# A minibinder against a Mor transcription activator domain

The target was a Mor transcription activator domain-containing protein from Pseudomonadota, or possibly one domain of it: MGKCFLILFQFADMSIGNNSTSQEILNLIGDEAFTRLCMVFGGTRLPIADSVGSRQRLGVVVGDALAEKMISQFRGEALEIPKLSSLEVKKRHQAIINDLAGGMNVKTAAIKYDMTQRNIRKIANQHSKDNK

The starting binder had 88 residues: MSAKEELEKEGFEVETRKAGYPFDVEPESYSEKERKEIKRRAEIVMKILEKYASQVRGALLVLPDGNPVALIWLENKKAKVNYIKMKQ

Backbone model:
């Protein structure tokens, strides 16, 4: 067996991505499998087919059981997979929101997350709008 | 030293990515000898990823024929692996 290749996934630059399809996938396969899906396929449109190749590529990423669930629910669709950095941004924003709801002031949050107070307030304000 | 450099010392050709990597899988049949070698190489990758857990999130192991055969990733700084389902 000759020389193998590795695609090494590193920390990515922050980017913004959000869609309702992401939540459907997350609810179906859970956070850990969804994170792997975003690591591997993030920023792409992922065709979901009921084929051996599709089953194998999903299976290696999310596991065989969850791959079958994705195929059953989404076959015939092309899913827009968010970049891993977008998922991490969303998780970081939720952590900030949770800390503020727990009584942390904006100045302390800015220090903890290495962000400006303006950004912390922006995140909190956007959350209120999204959760009317 | 970086994860890439250490992996290259182990004989891998390494491409780093910050964004996703779209791939396809070809249905392939691998001998028992080839399956054992894939596992041996994946375990080397797992150990190195754990050592560099602050730098990397995971790796896709691709054979010389271009077929991806294993995904290695980190959970709580421990390496996990999934292999493709190989034809018998």
């Amino acid at each position: 067996m000759g020389k193998c290749f590795l695609i090494l996934f590193q920390f990515a630059d922050m980017s913004i991505g959000n869609n309702s399809t992401s939540q459907e996938i997350l609810n179906l396969i859970g956070d850990e499998a969804f994170t792997r899906l975003c690591m591997v396929f993030g920023g792409t449109r992922l065709p979901i087919a009921d084929s051996v190749g599709s089953r194998q590529r999903l299976g290696v990423v999310v596991g065989d059981a969850l791959a079958e669930k994705m195929i059953s629910q989404f076959r015939g669709e092309a899913l827009e997979i968010p970049k891993l950095s977008s998922l991490e941004v969303k998780k970081r924003h939720q952590a900030i929101i949770n800390d503020l709801a727990g009584g942390m002031n904006v100045k302390t949050a800015a220090i903890k997350y290495d962000m400006t107070q303006r950004n912390i307030r922006k995140i909190a304000n956007q959350h209120s709008k999204d959760n009317k | 030293m970086s994860a890439k450099e250490e992996l290259e010392k182990e004989g891998f050709e390494v491409e780093t990515r910050k964004a996703g990597y779209p791939f396809d899988v070809e249905p392939e049949s691998y001998s028992e000898k080839e399956r054992k070698e894939i596992k041996r190489r994946a375990e080397i990758v797992m150990k190195i990823l754990e050592k560099y857990a602050s730098q990397v999130r995971g790796a896709l192991l691709v054979l010389p024929d271009g077929n991806p055969v294993a995904l290695i990733w980190l959970e709580n700084k421990k390496a996990k692996v999934n292999y493709i389902k190989m034809k018998q």

The site centred on a hydrophobic strand near the target's N-terminus, F5 to F9, which paired with the binder's first strand along one edge and its second strand along the other. Beside it lay a helical surface that included target M39, V40, F41, V60 and V61. The binder covered this with a long loop after its first strand and with residues from its third and fourth strands. All the structures and binding effects described here were predicted, not measured, and could be mistaken.

Each design was made from the best one so far, the working design, which at first was the starting binder.

## The rim and the paired strands

The first mutation, I84Y, replaced a binder loop isoleucine that rested on target V60. With it, the binder was predicted to grip the target more loosely than the working design did. The model gave no reliable placement for the variant, so I can only suggest that a tyrosine ring was too bulky for this spot against the helix.

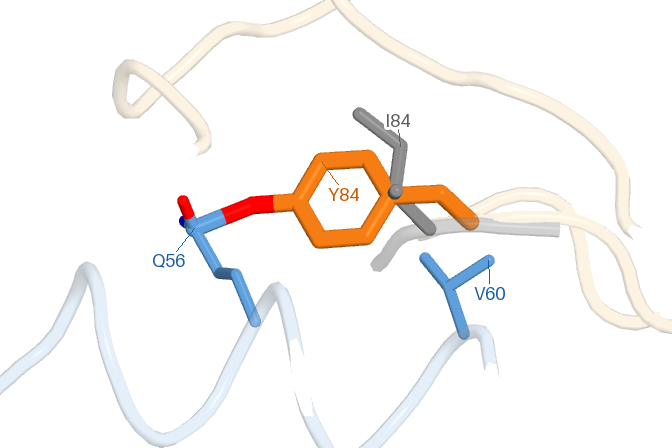
Binder mutation I84Y, with the old side chain in gray, the new one in orange, and target Q56 and V60 in blue. Throughout, dashed lines are the polar contacts of just the one model drawn; the text counts only contacts that most of the models share.

A19S added a hydroxyl to a binder loop alanine that only grazed target F9. Computed binding came out level with the working design, and the mutation was not adopted. The serine brushed target F9 and G42, apparently too lightly to matter by itself.

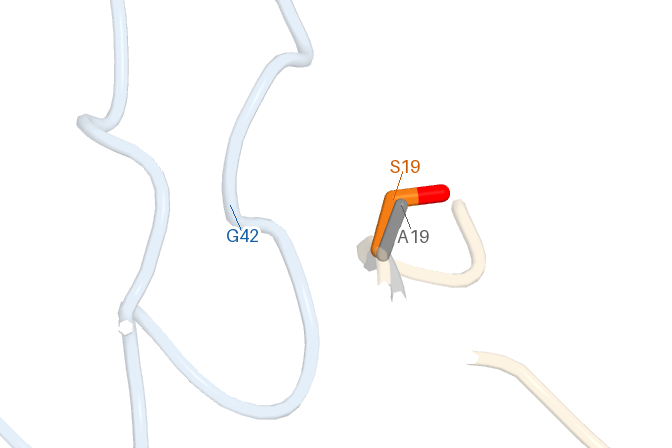
Binder mutation A19S beside target G42.

R17K+V62K altered both flanking strands. Binder R17 lay against target I7 and made backbone hydrogen bonds with L8 and Q10, while binder V62 paired with and leaned on target F5. The two mutations left predicted binding where it was, and the working design stood. Both lysines preserved those contacts, as one might expect when the hydrogen bonds belong to the main chain and the side chain has a long aliphatic stem. Elsewhere, binder L71 lost touch with target R36.

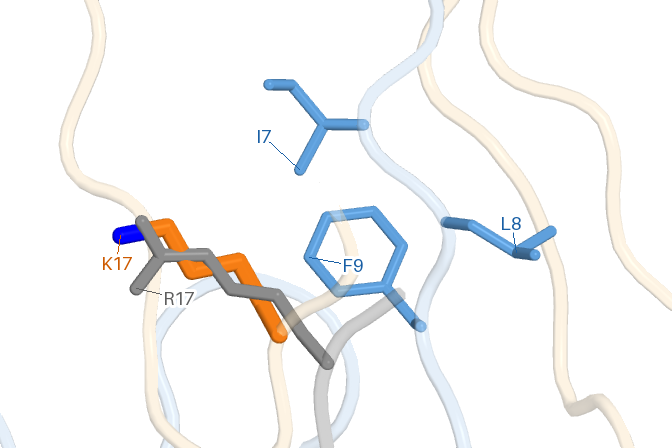
Binder mutation R17K with target I7, L8 and F9.

A59R went into the binder's second strand, where the alanine made only glancing contact with target L6 through F9. Here modelled binding got much worse, and no trustworthy pose emerged. Both neighbours of this position hydrogen-bonded to the target strand, so a long, charged side chain probably could not fit without disturbing the pairing.

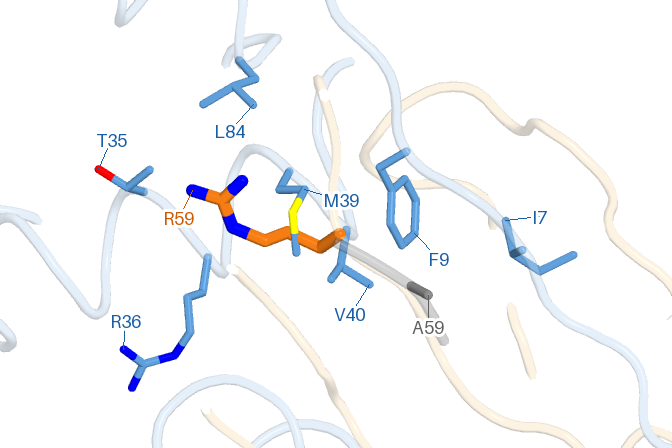
Binder mutation A59R laid onto the earlier design's pose, among target I7, F9, T35, R36, M39, V40 and L84.

E13V+L60W changed binder E13, which touched target K3 and F5 and paired with C4 and L6, and binder L60, which paired with target I7 and packed against I7 and F9. The change hurt predicted binding. The resulting structure was too uncertain to read contacts from. Tryptophan may have crowded the target strand, or the glutamate may have been useful near target K3, but the two effects could not be separated.

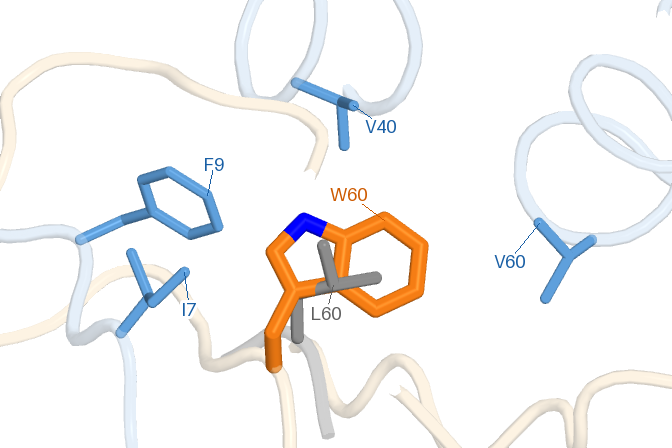
Binder mutation L60W with target I7, F9, V40 and V60.

## The long loop and its neighbours

In P27T+W73Q, the binder gave up a loop proline that sat on target V52 and a third-strand tryptophan that lay against target R36. It was expected to hold the target less tightly than the working design, and could not be placed with confidence. Proline stiffens a loop and tryptophan offers arginine a broad face, so either loss could have been responsible.

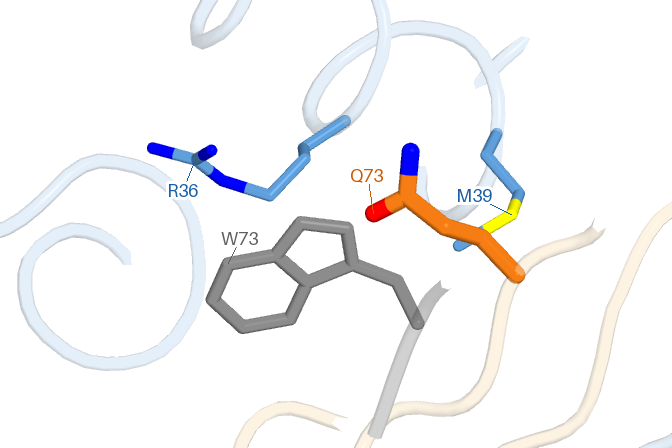
Binder mutation W73Q near target R36 and M39.

A19S+V62K recombined two earlier mutations, at the binder alanine that grazed target F9 and the valine that paired with target F5. The result was a predicted gain in binding, and this became the working design. Binder S19 still only skimmed target F9, binder K62 kept the valine's contacts, and binder L71 again left target R36. The contacts did not explain the gain. Neither mutation had helped in its earlier setting, so I would credit only the pair.

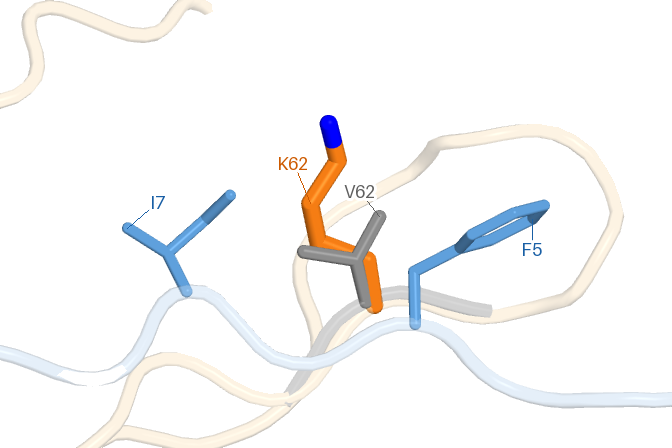
Binder mutation V62K alongside target F5 and I7.

F23D replaced a binder loop phenylalanine that nestled among target V40, F41, R57, V60 and V61, its backbone hydrogen-bonded to that arginine. Placed in the working design, it shifted computed binding sharply for the worse. No dependable pose was found. The likely cause was the exchange of a large nonpolar ring for a carboxylate, which is costly to bury among valines even with an arginine nearby.

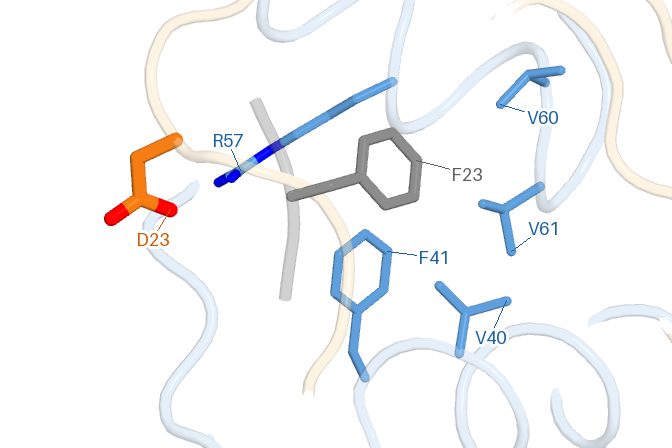
Binder mutation F23D overlaid on the earlier design's pose, with target V40, F41, R57, V60 and V61.

## Along the target strand and out to its ends

F12P+A53L involved binder F12, which covered target C4 and L6, and binder A53, a helix residue just within reach of target F11. Predicted binding got worse. The new residues kept the same partners, and binder E75 gained a contact with target E32, but binder F23, P27 and I84 came away from target V60, V52 and Q56, respectively. This suggested that one or both mutations had altered how the binder sat on the helical surface.

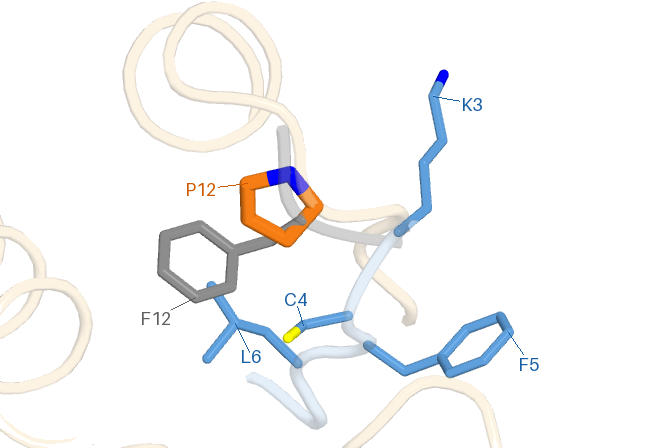
Binder mutation F12P with target K3, C4, F5 and L6.

R17K was then made alone, at the binder arginine that lay on target I7 and paired with L8 and Q10. It was neutral for modelled binding and was not carried forward. The lysine retained those contacts and also reached target F9, consistent with a position that needed its backbone and aliphatic stem more than a particular charged tip.

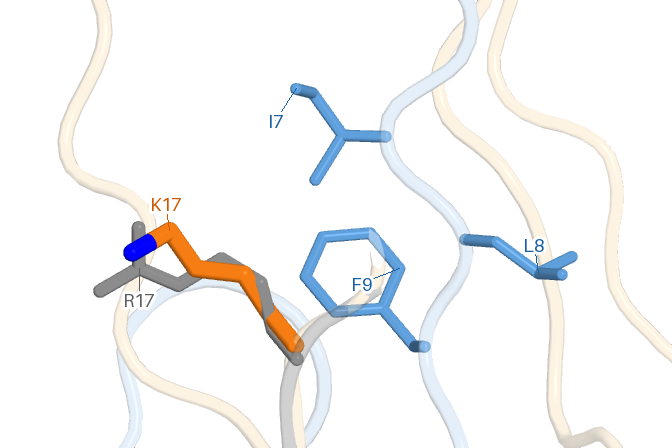
Binder mutation R17K against target I7, L8 and F9.

A59L+K62M made the binder's second strand more hydrophobic. By now binder A59 touched target L8, while binder K62 paired with and lay against target F5. The predicted grip was looser than the working design's. The leucine added target L6 and the methionine added target I7, while binder P27 lost target V52. Together with A59R, this hinted that position 59 preferred a small residue, although the methionine may have shared the blame.

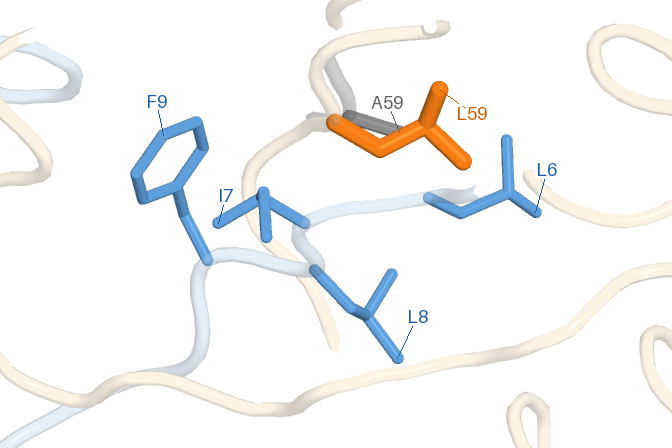
Binder mutation A59L beside target L6, I7, L8 and F9.

P27I+S54K replaced the binder proline on target V52 and a binder helix serine that hardly reached target F11. The computed result was a loss in binding relative to the working design. The isoleucine touched both target V52 and Q56, and the lysine remained at the margin. Both designs lacking this proline had fared worse, perhaps because it shaped the loop, but each carried a second mutation.

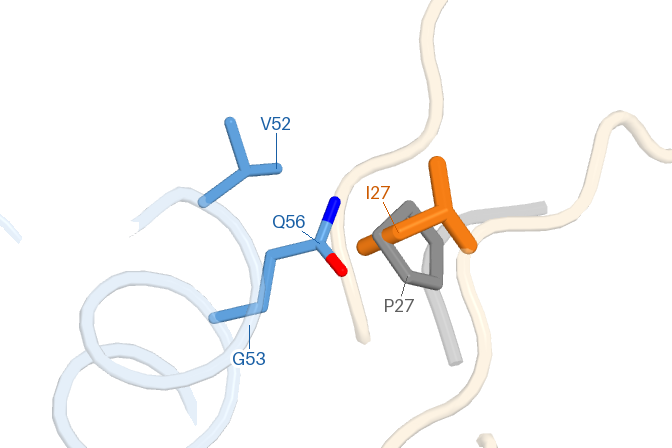
Binder mutation P27I with target V52, G53 and Q56.

R57E reversed a charge at the start of the binder's second strand. The arginine paired with target F9, packed against target F9, F11, M39 and L84, and formed a salt bridge with target E88. The mutation shifted predicted binding favorably and joined the working design. The glutamate gave up the salt bridge but kept the backbone pairing and the contacts with target F11 and M39. It also met target S85 and hydrogen-bonded to both the backbone and side chain of target S86. Those bonds plausibly outweighed the lost ion pair.

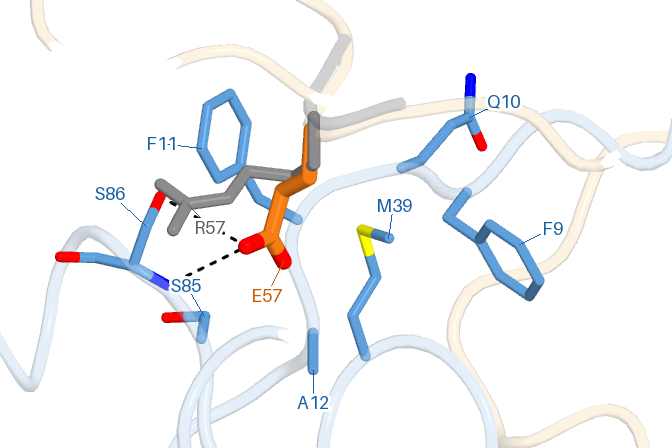
Binder mutation R57E among target F9, Q10, F11, A12, M39, S85 and S86.

## The target's N-terminal tip and helical face

R41K+P64K changed two binder residues around the start of the target chain. R41 hydrogen-bonded to the backbone of target M1 and G2 and touched M1 and C4, while binder P64 lay against target M1 through C4. Modelled binding got far worse, and the pose became uncertain. Lysine cannot reproduce arginine's spread of hydrogen-bond donors or proline's rigid ring, so either mutation might have released the target's tip.

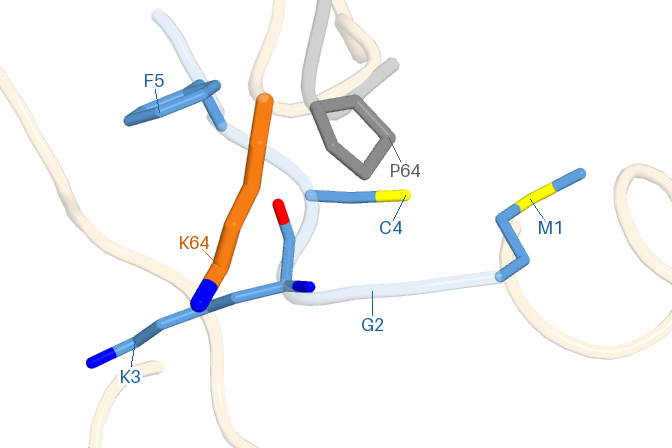
Binder mutation P64K laid onto the earlier design's pose, with target M1 through F5.

N82M removed an asparagine in the binder's fourth strand that both touched target V60 and hydrogen-bonded to its backbone. The change hurt predicted binding badly, leaving no convincing arrangement of the complex. A methionine side chain cannot donate that hydrogen bond, and I suspect its extra length was also hard to accommodate.

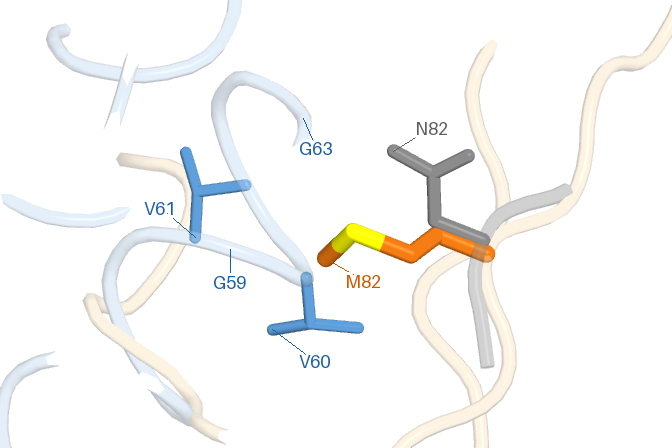
Binder mutation N82M superimposed on the earlier design's pose, near target G59, V60, V61 and G63.

Y21V shortened a binder loop residue that covered target I7 and F9 and made a backbone hydrogen bond with target V40. The binder was then expected to grip more loosely than the working design. Valine kept all the same partners, so no missing contact accounted for the loss. The smaller side chain probably buried less of their hydrophobic surface.

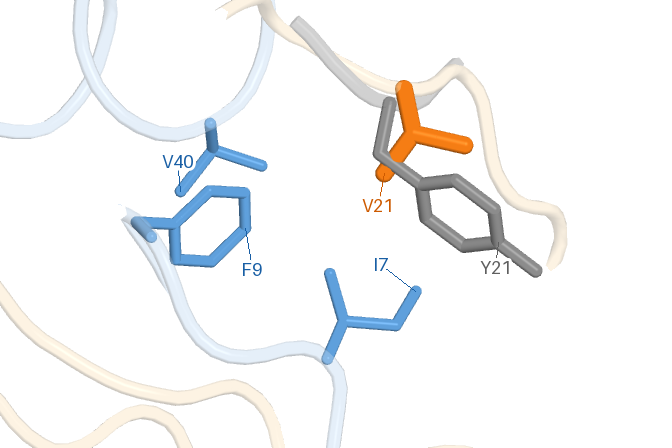
Binder mutation Y21V with target I7, F9 and V40.

E57R+K62Q replaced the binder glutamate that bonded to target S86 and the binder lysine on target F5. The outcome was a large loss in computed binding. The arginine recovered its salt bridge to target E88 at the cost of the S86 bonds, while the glutamine kept the lysine's contacts. Undoing R57E presumably explained part of the drop. Its size suggested that the lysine mattered too, for reasons the contacts did not reveal.

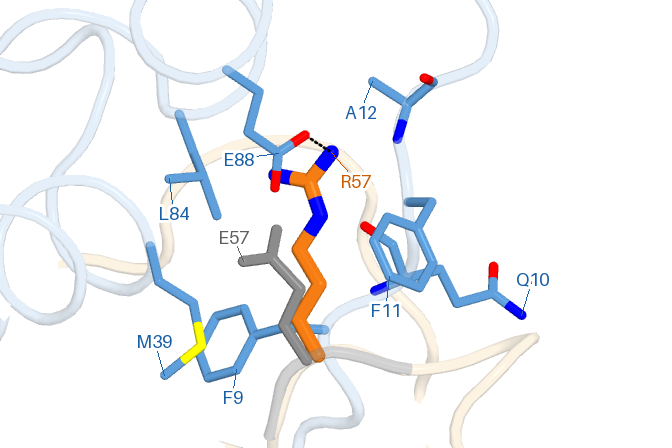
Binder mutation E57R among target F9, Q10, F11, A12, M39, L84 and E88.

P64E+I72Y changed the binder proline lying against target M1 through C4 and a third-strand isoleucine that just brushed target M39. The pair moved predicted binding strongly in the unfavorable direction. The glutamate gained hydrogen bonds to the backbone of target K3 but packed only against G2, and the tyrosine still scarcely met target M39. Binder A59 picked up target L6, while binder F23 and I84 lost target F41 and Q56, respectively. Reduced packing at the tip was a plausible cause, though the bulkier tyrosine could also have disturbed the fit.

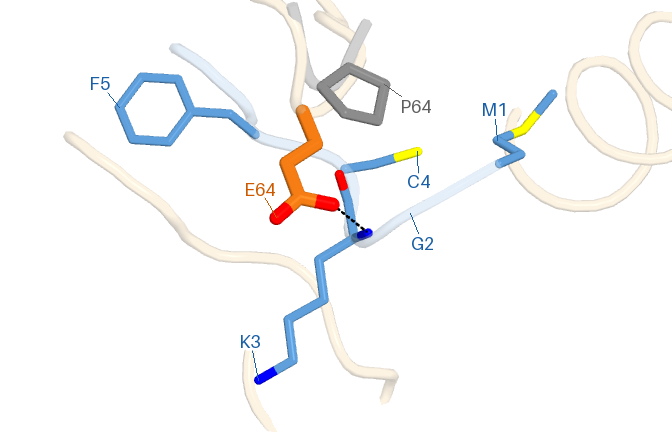
Binder mutation P64E beside target M1 through F5.

W73Y exchanged one aromatic residue for another where the binder lay against target R36. Modelled binding got much worse. The tyrosine still touched that arginine, so the contacts gave little account of so large an effect. The broader indole may have covered the arginine better or supported the binder's own sheet.

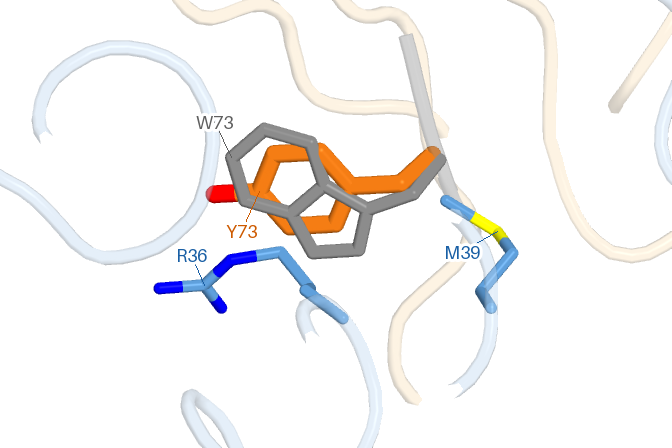
Binder mutation W73Y with target R36 and M39.

## The interface as a whole

The best design carried A19S+R57E+V62K. It was predicted to bind far better than the starting binder, and its interface was modelled with confidence.

Its sequence was: MSAKEELEKEGFEVETRKSGYPFDVEPESYSEKERKEIKRRAEIVMKILEKYASQVEGALLKLPDGNPVALIWLENKKAKVNYIKMKQ

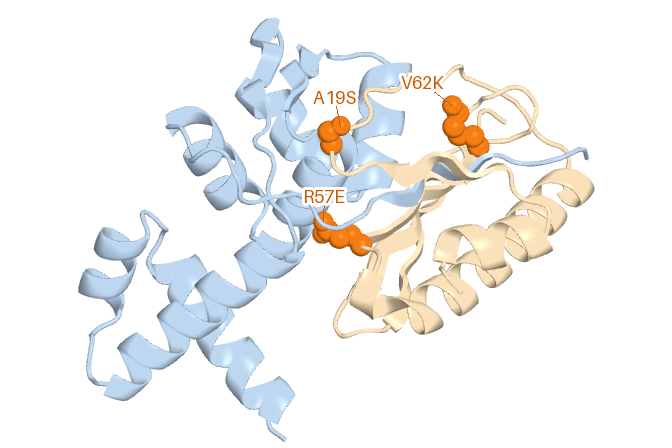
The final complex, with the target in pale blue, the binder in pale orange, and the side chains that differ from the start as orange spheres.

The predictions favored a binder that held the target's F5 to F9 strand from both edges, through backbone hydrogen bonds from binder positions 13, 15 and 17 on one side and 57, 58, 60 and 62 on the other. Within that frame, they preferred glutamate at binder position 57, reaching target S86, and serine at 19 together with lysine at 62. Position 17 accepted either arginine or lysine.

Around the strands, single mutations argued for keeping binder F23 in the hydrophobic patch between the target's helices, binder Y21 over target I7 and F9, and binder W73 against target R36. At target V60, the predictions favored the hydrogen-bonding amide of binder N82 and the aliphatic side chain of binder I84. Binder R41 and P64 at the target's tip, P27 in the long loop and L60 in the second strand also looked worth keeping, though that evidence came only from paired mutations.

The changes to avoid, on these predictions, were a negative charge at binder position 23, bulk at 59, and smaller replacements for the aromatic residues at 21 and 73. Touching more of the target did not by itself improve predicted binding.